User: The target is a bacterial CBS domain-containing protein: MAAVREVMSETLFTVSPSTTVGEAVALMAQHRVGSMLVMDGTKLAGIFTERDTVRAISQSHDAPSHEVSSWMTQEPMTVGPDEQVEDALKTMLDNGFRHLPVVKDGEVIGIVSIRDLAG

The starting design is an 82-residue minibinder: MKEFKKVSEESGKLLKQVMEIMDIEPEYEELENGEVERPPEKEDDFGILGAEMPDGTYYILVTEELSPEDYEEFVEKVKEEQ

Folding the sequences together gives this model.
């Protein structure tokens, strides 16, 4: 069975909590990713995703000018790089997450998406 | 609960970028429309359909669980707004 480290993206795209929704989406589109890690200094503060964007647009007319910290998942669940893909997928499905940061020794080293894990 | 709405031009531009991230191509002339990847059953916290009109107007339908009937309903509502 494959481990998370074998399928994760090791290229991390980050924004600050004060980055706007519009700026974050532009970065997601530029890099062709569905999520941005929200970093407050060295601390992982949250994850902001394309689904968060859709929710924000559906709920607020001026959503593009809002800060990502207003719409992100705060203190997201994480997985380790040695966890099995099937276990990570179950965690994502059980909790309704489509993106999961990969953390080793307190540091974010990657990110997985449900698309990467399931096809 | 379903919500059909017209969104701001700025929000419409963001939705188009989100659809590109999700690998969805709208078809102006046939539906004027977008499609949304349906999430796995346990992750249906929302579904969205979008349509970009030739004049730059954007419509969305947001629902808790996307069904084939929602697609047909969306198409009809967009037509009524024209």
């Amino acid at each position: 069975m494959a481990a998370v480290r074998e399928v994760m993206s090791e290229t991390l795209f980050t924004v600050s909590p004060s980055t706007t929704v519009g700026e974050a989406v532009a970065l997601m589109a530029q890099h062709r990713v569905g999520s941005m890690l929200v970093m407050d200094g060295t601390k992982l503060a949250g994850i902001f995703t394309e689904r968060d964007t859709v929710r924000a647009i559906s709920q607020s007319h001026d959503a593009p000018s809002h800060e990502v910290s207003s719409w992100m998942t705060q203190e997201p669940m994480t997985v380790g790089p040695d966890e099995q893909v099937e276990d990570a997928l179950k965690t994502m499905l059980d909790n309704g997450f489509r993106h999961l940061p990969v953390v080793k020794d307190g540091e974010v080293i990657g990110i997985v998406s449900i698309r990467d894990l399931a096809g | 609960m379903k919500e059909f709405k017209k969104v701001s031009e700025e929000s419409g531009k963001l939705l188009k970028q989100v659809m590109e991230i999700m690998d969805i191509e709208p078809e102006y002339e046939e539906l004027e429309n977008g499609e949304v990847e349906r999430p796995p059953e346990k992750e249906d916290d929302f579904g969205i359909l979008g349509a970009e009109m030739p004049d730059g107007t954007y419509y969305i339908l947001v629902t808790e669980e996307l069904s084939p009937e929602d697609y047909e309903e969306f198409v009809e509502k967009v037509k009524e707004e024209q």

How does it sit?

Expert: The predictions cannot place it reliably on the target, so its residues have no dependable contacts. All structures and binding effects here are computed, not measured.

User: What does the binder mutation Phe46Met do, in a loop?

Expert: It is computed to be neutral. The flexible side chain leaves the placement uncertain.

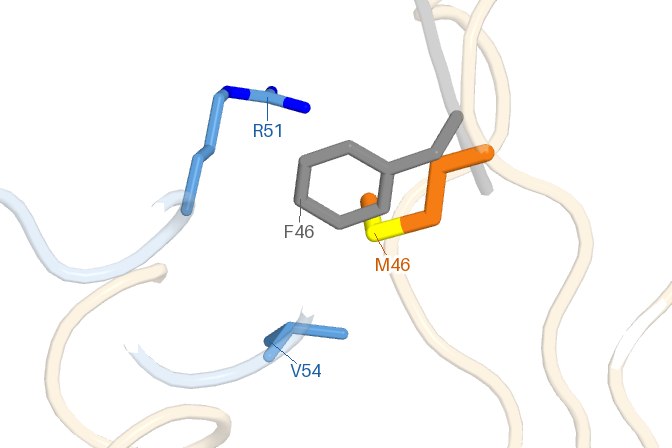
Phe46Met near target Arg51 and Val54, with the old side chain gray, the new one orange and target residues blue. Only one of the repeated predictions is pictured each time, with dashes for its possible hydrogen bonds; the text goes by what most predictions agree on, which may be fewer bonds.

User: And Met22Phe, in the first helix?

Expert: This too is computed to make little difference, and the binder remains unplaced.

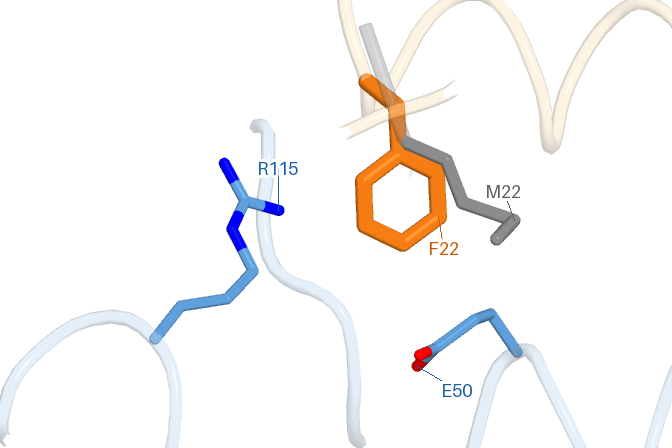
Met22Phe near target Glu50 and Arg115.

User: What about Phe46Tyr?

Expert: Adding a hydroxyl is computed to be neutral, with no clear docking. The starting design remains the running best.

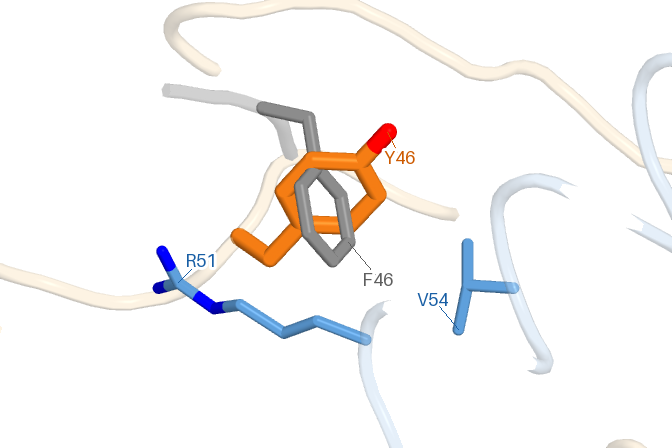
Phe46Tyr near target Arg51 and Val54, with the old binder overlaid on the new pose.

User: How does Val7Arg/Glu10Phe fare, in the first strand and helix?

Expert: The pair is computed to be unfavorable. Neither design docks reliably, so contacts cannot say why.

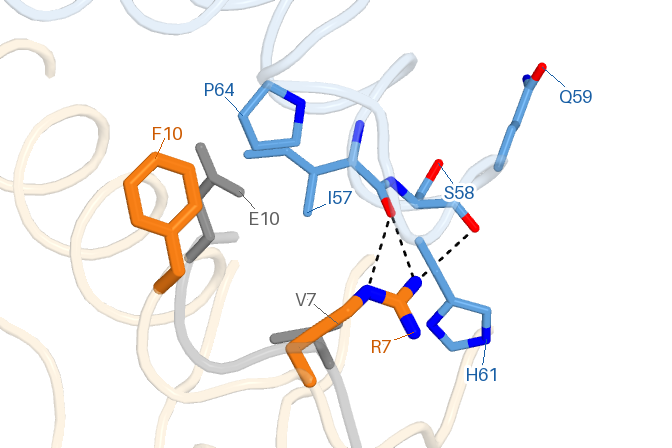
Val7Arg/Glu10Phe near target Ile57, Ser58, His61 and Pro64.

User: And Glu10Arg/Val18Tyr/Glu37His, spanning the first helix and third strand?

Expert: This mutant is also computed to be unfavorable, with no trustworthy placement to interpret.

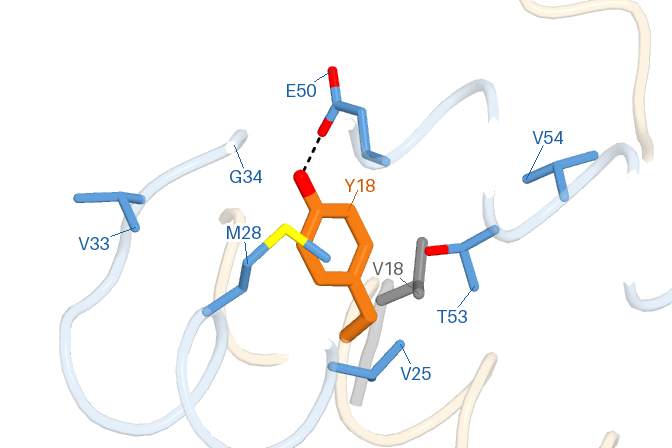
Val18Tyr near target Val25, Met28, Glu50 and Thr53.

User: What about Lys5Arg/Ser8Thr/Glu37Phe, in two strands and a loop?

Expert: Together they are computed to be favorable, giving a new running best with a defined pose. Arg5 hydrogen-bonds to the backbone of target Ser58, Thr8 grazes target His61, and Phe37 makes no lasting contact. Arginine's guanidinium suits backbone carbonyls and may anchor the strand, but no mutation can be credited alone.

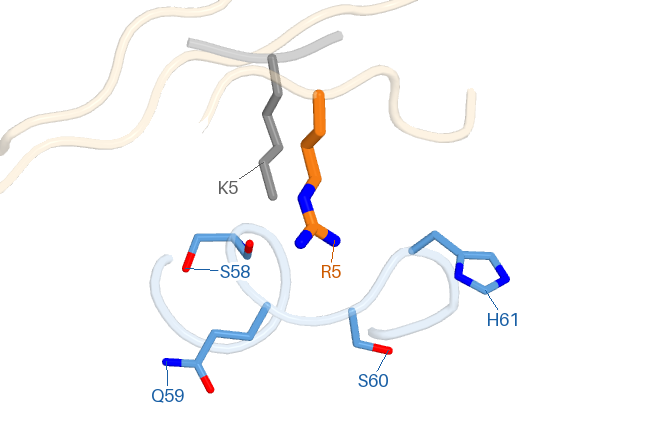
Lys5Arg near target Ser58, Gln59, Ser60 and His61.

User: Pro39, in the third strand, has no stable target contact. What does Pro39Ala do?

Expert: It is computed to be strongly favorable and is carried forward. Ala39 also stays off the interface, but Arg5 now rests against target Gln59 and Ser60, and Val7 against target His61, while Asp23 loses packing with target Arg115. Alanine restores a backbone NH, which may regularize the strand and help position the binding face.

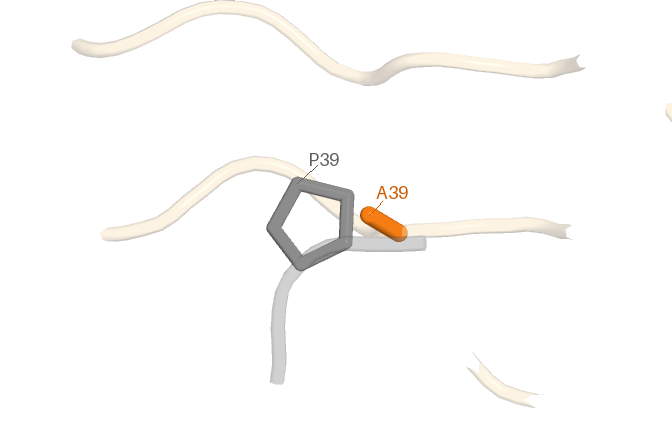
Pro39Ala, with no target residue close enough to draw.

User: Val7 leans on target His61; Thr8 hydrogen-bonds to that residue's backbone and touches target Asp62. What about Val7Thr/Thr8Gln?

Expert: The computed effect is strongly unfavorable. Thr7 hydrogen-bonds to the His61 backbone, but Gln8 only brushes His61 and Asp62, and binder Asp44 loses its salt bridge to target Arg98. The original pair probably fits this target loop more closely.

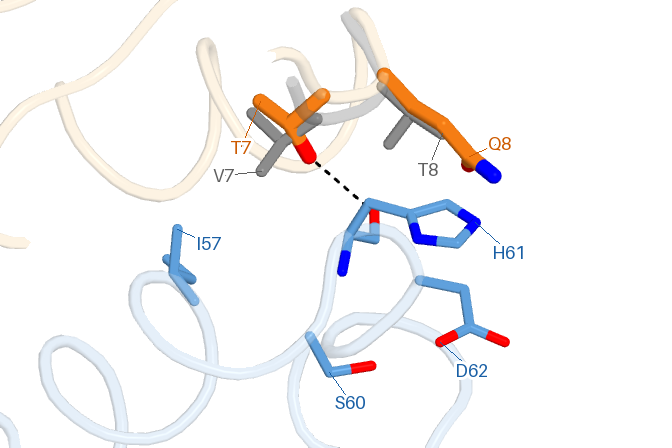
Val7Thr/Thr8Gln near target Ile57, Ser60, His61 and Asp62.

User: Arg5 bonds to target Ser58 and lies along Gln59 and Ser60. And Arg5Tyr?

Expert: That alone is computed to be strongly unfavorable. Tyr5 keeps the hydrogen bond and meets Ser58 and Gln59, but misses Ser60. Arginine's flexible reach and charge may suit this polar stretch better than a rigid ring.

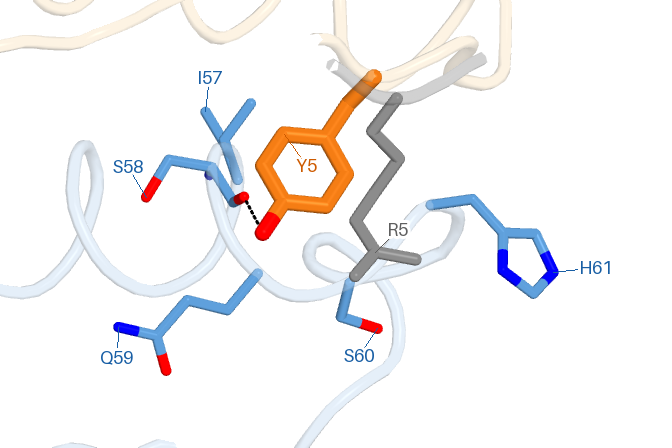
Arg5Tyr near target Ser58, Gln59 and Ser60.

User: Met22 touches target Glu50 and Arg51, and Asp45 forms a salt bridge with that arginine. What about Met22Tyr/Asp45His?

Expert: This mutant is computed to be very unfavorable. Tyr22 retains only Glu50, His45 has no lasting partner, and the bridge from Asp44 to target Arg98 disappears. Losing charge pairing with the target's arginines is a plausible cause.

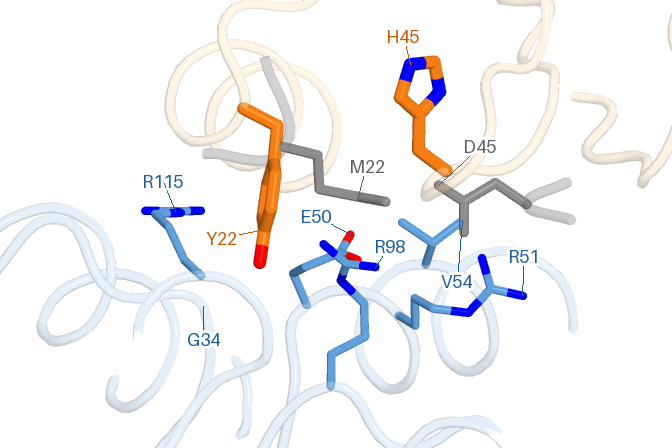
Met22Tyr/Asp45His near target Glu50, Arg51, Arg98 and Arg115.

User: Leu14 nestles among target Gly22, Val25, Thr53, Ile57 and Pro64, Leu15 meets target Val54 and Ile57, and Glu43 has no steady partner. And Leu14Arg/Leu15Tyr/Glu43Leu?

Expert: The set is computed to be strongly unfavorable. Arg14 loses Thr53 and Ile57, and Tyr15 only skims its partners, although Leu43 reaches Val54. Charge and bulk probably fit this largely nonpolar patch poorly.

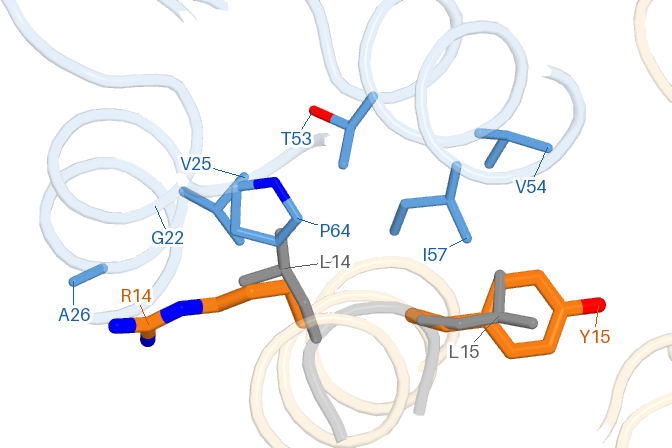
Leu14Arg/Leu15Tyr near target Val25, Thr53, Val54 and Ile57.

User: Val7 rests on target His61, and Ile48 grazes target Val54. How does Val7Ile/Ile48Leu fare?

Expert: It is computed to be unfavorable. Leu48 reaches target Ser58, and Phe46 gains target Arg55 and Ser58. However, Ile7 leaves His61 to brush target Ile57, and Thr8 loses its backbone bond to His61. The shift away from that loop seems to outweigh the gains.

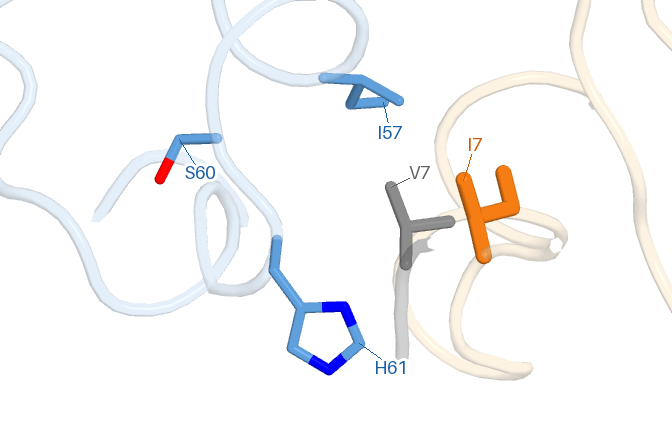
Val7Ile near target Ile57, Ser60 and His61.

User: Gln17 lies against target Val25 and Ala29, while binder Glu64 has no stable contact. What about Gln17Leu/Glu64Pro?

Expert: Computed to be favorable, this pair joins the running best. Leu17 keeps the same partners, whose nonpolar side chains probably suit leucine better than an amide. The binder's Pro64 stays off the target but may stiffen its own loop, so either mutation could contribute.

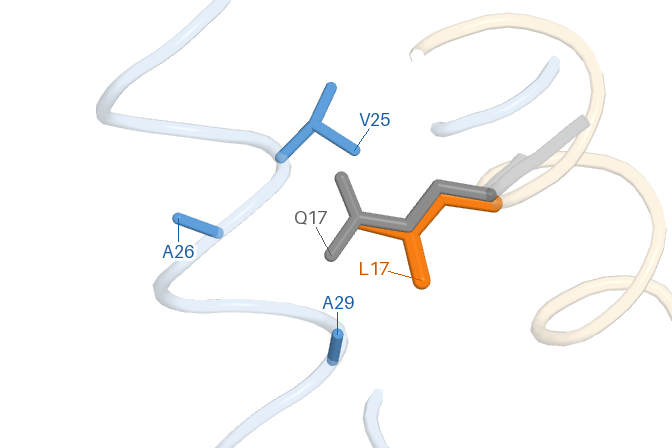
Gln17Leu near target Val25, Ala26 and Ala29.

User: Thr8 holds target His61 and Asp62, Asp23 pairs with target Arg115, and Phe46 covers target Arg51 and Val54. And Thr8Lys/Asp23Asn/Phe46Lys?

Expert: These are computed to be strongly unfavorable. Lys8 forms a salt bridge with Asp62 but loses the His61 backbone bond, Asn23 only brushes Arg115, and Lys46 disengages. The new charge pair apparently cannot repay those losses.

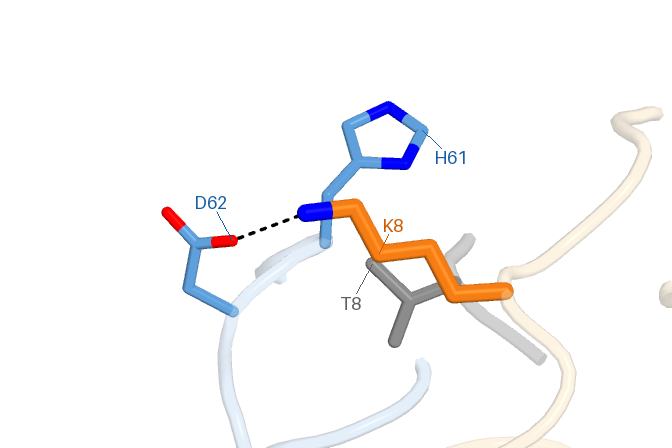
Thr8Lys near target His61 and Asp62.

User: Leu15 touches target Ile57, Ile21 meets target Met28 and Ala29, and Ile48 skims target Val54. What about Leu15Ile/Ile21Val/Ile48Val?

Expert: Though conservative, the mutant is computed to be very unfavorable. Each position keeps its partners, and Ile15 adds Val54, yet Val7's packing and Thr8's backbone bond with target His61 vanish. Altered helix packing may displace that segment.

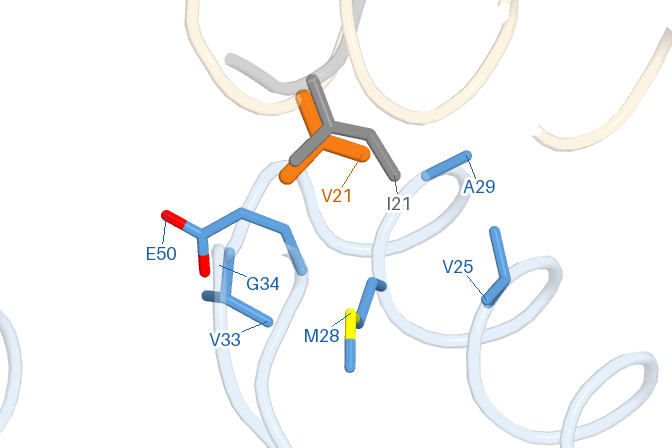
Ile21Val near target Val25, Met28 and Ala29.

User: With Leu15 on target Ile57, Asp23 bridging to target Arg115 and Glu43 grazing target Arg98, what does Leu15Phe/Asp23Val/Glu43Asp do?

Expert: The combination is computed to be strongly unfavorable. Phe15 keeps Ile57, but Val23 and Asp43 lose their partners, and Arg5 and Val7 slip off the target's Gln59 to His61 stretch. The lost salt bridge and bulkier ring may both matter.

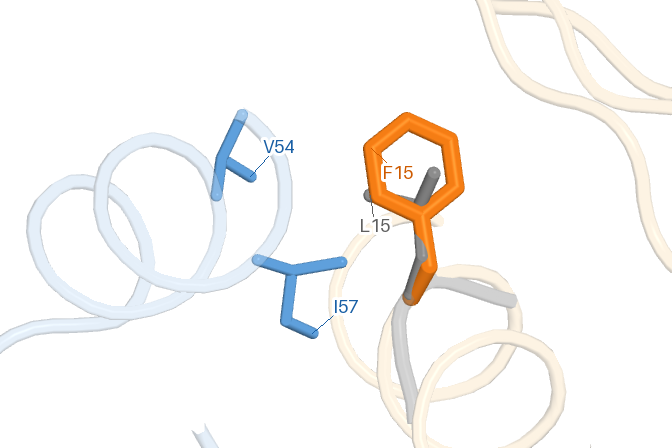
Leu15Phe near target Val54 and Ile57.

User: Met1 touches target Arg55, Glu10 target Pro64, and Leu15 target Ile57. What about Met1Ala/Glu10Arg/Leu15Glu?

Expert: This is computed to be strongly unfavorable, and the binder can no longer be placed reliably. A carboxylate against nonpolar Ile57 is a likely culprit, though it is not tested alone.

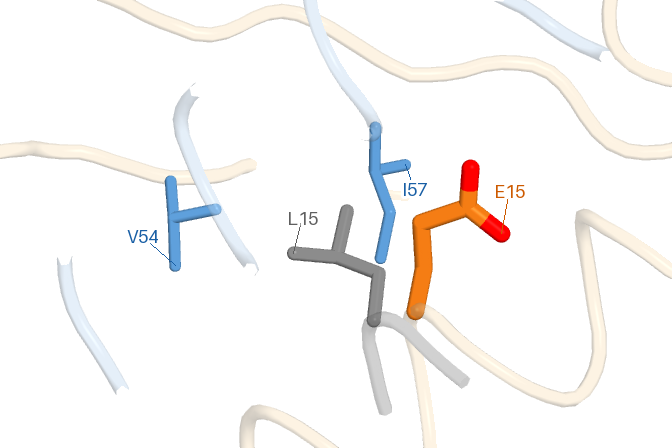
Leu15Glu near target Val54 and Ile57.

User: Which design is best overall, and what does this target want?

Expert: The best carries Lys5Arg/Ser8Thr/Gln17Leu/Glu37Phe/Pro39Ala/Glu64Pro. It is computed to be far more favorable than the start, with a confidently predicted interface: MKEFRKVTEESGKLLKLVMEIMDIEPEYEELENGEVFRAPEKEDDFGILGAEMPDGTYYILVTPELSPEDYEEFVEKVKEEQ

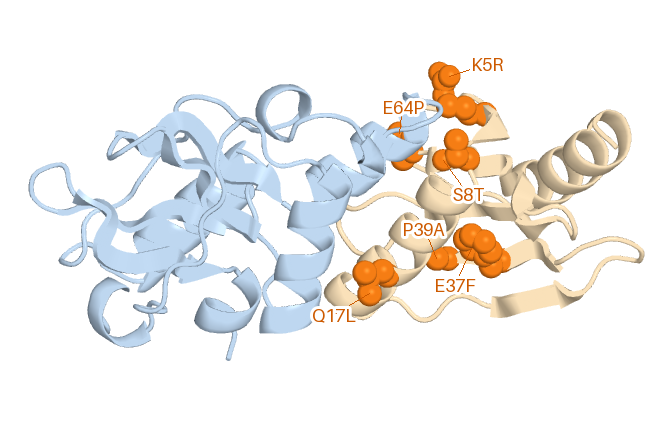
The final complex, target pale blue and binder pale orange, with side chains that differ from the start as orange spheres.

The predictions favor an aliphatic helix face, with binder Leu14, Leu15, Leu17, Val18 and Ile21 covering the target patch around Val25, Met28, Ala29, Thr53 and Ile57. Beside it, they favor long, basic Arg5 along target Ser58 to Ser60, compact Val7 against target His61, and Thr8 and Ser11 hydrogen-bonding to the His61 backbone. Acidic Asp23 and Asp45 pair with target Arg115 and Arg51, while hydrophobic Met22 and Phe46 lie against Arg51. Away from the interface, alanine is preferred to proline at binder position 39.

The predictions disfavor tyrosine at binder position 5. With less certainty, because these mutations come in groups, they also disfavor charge or rings at 14 and 15, long side chains at 8, removing the acids at 23 and 45, and even conservative swaps that loosen the hold on target His61.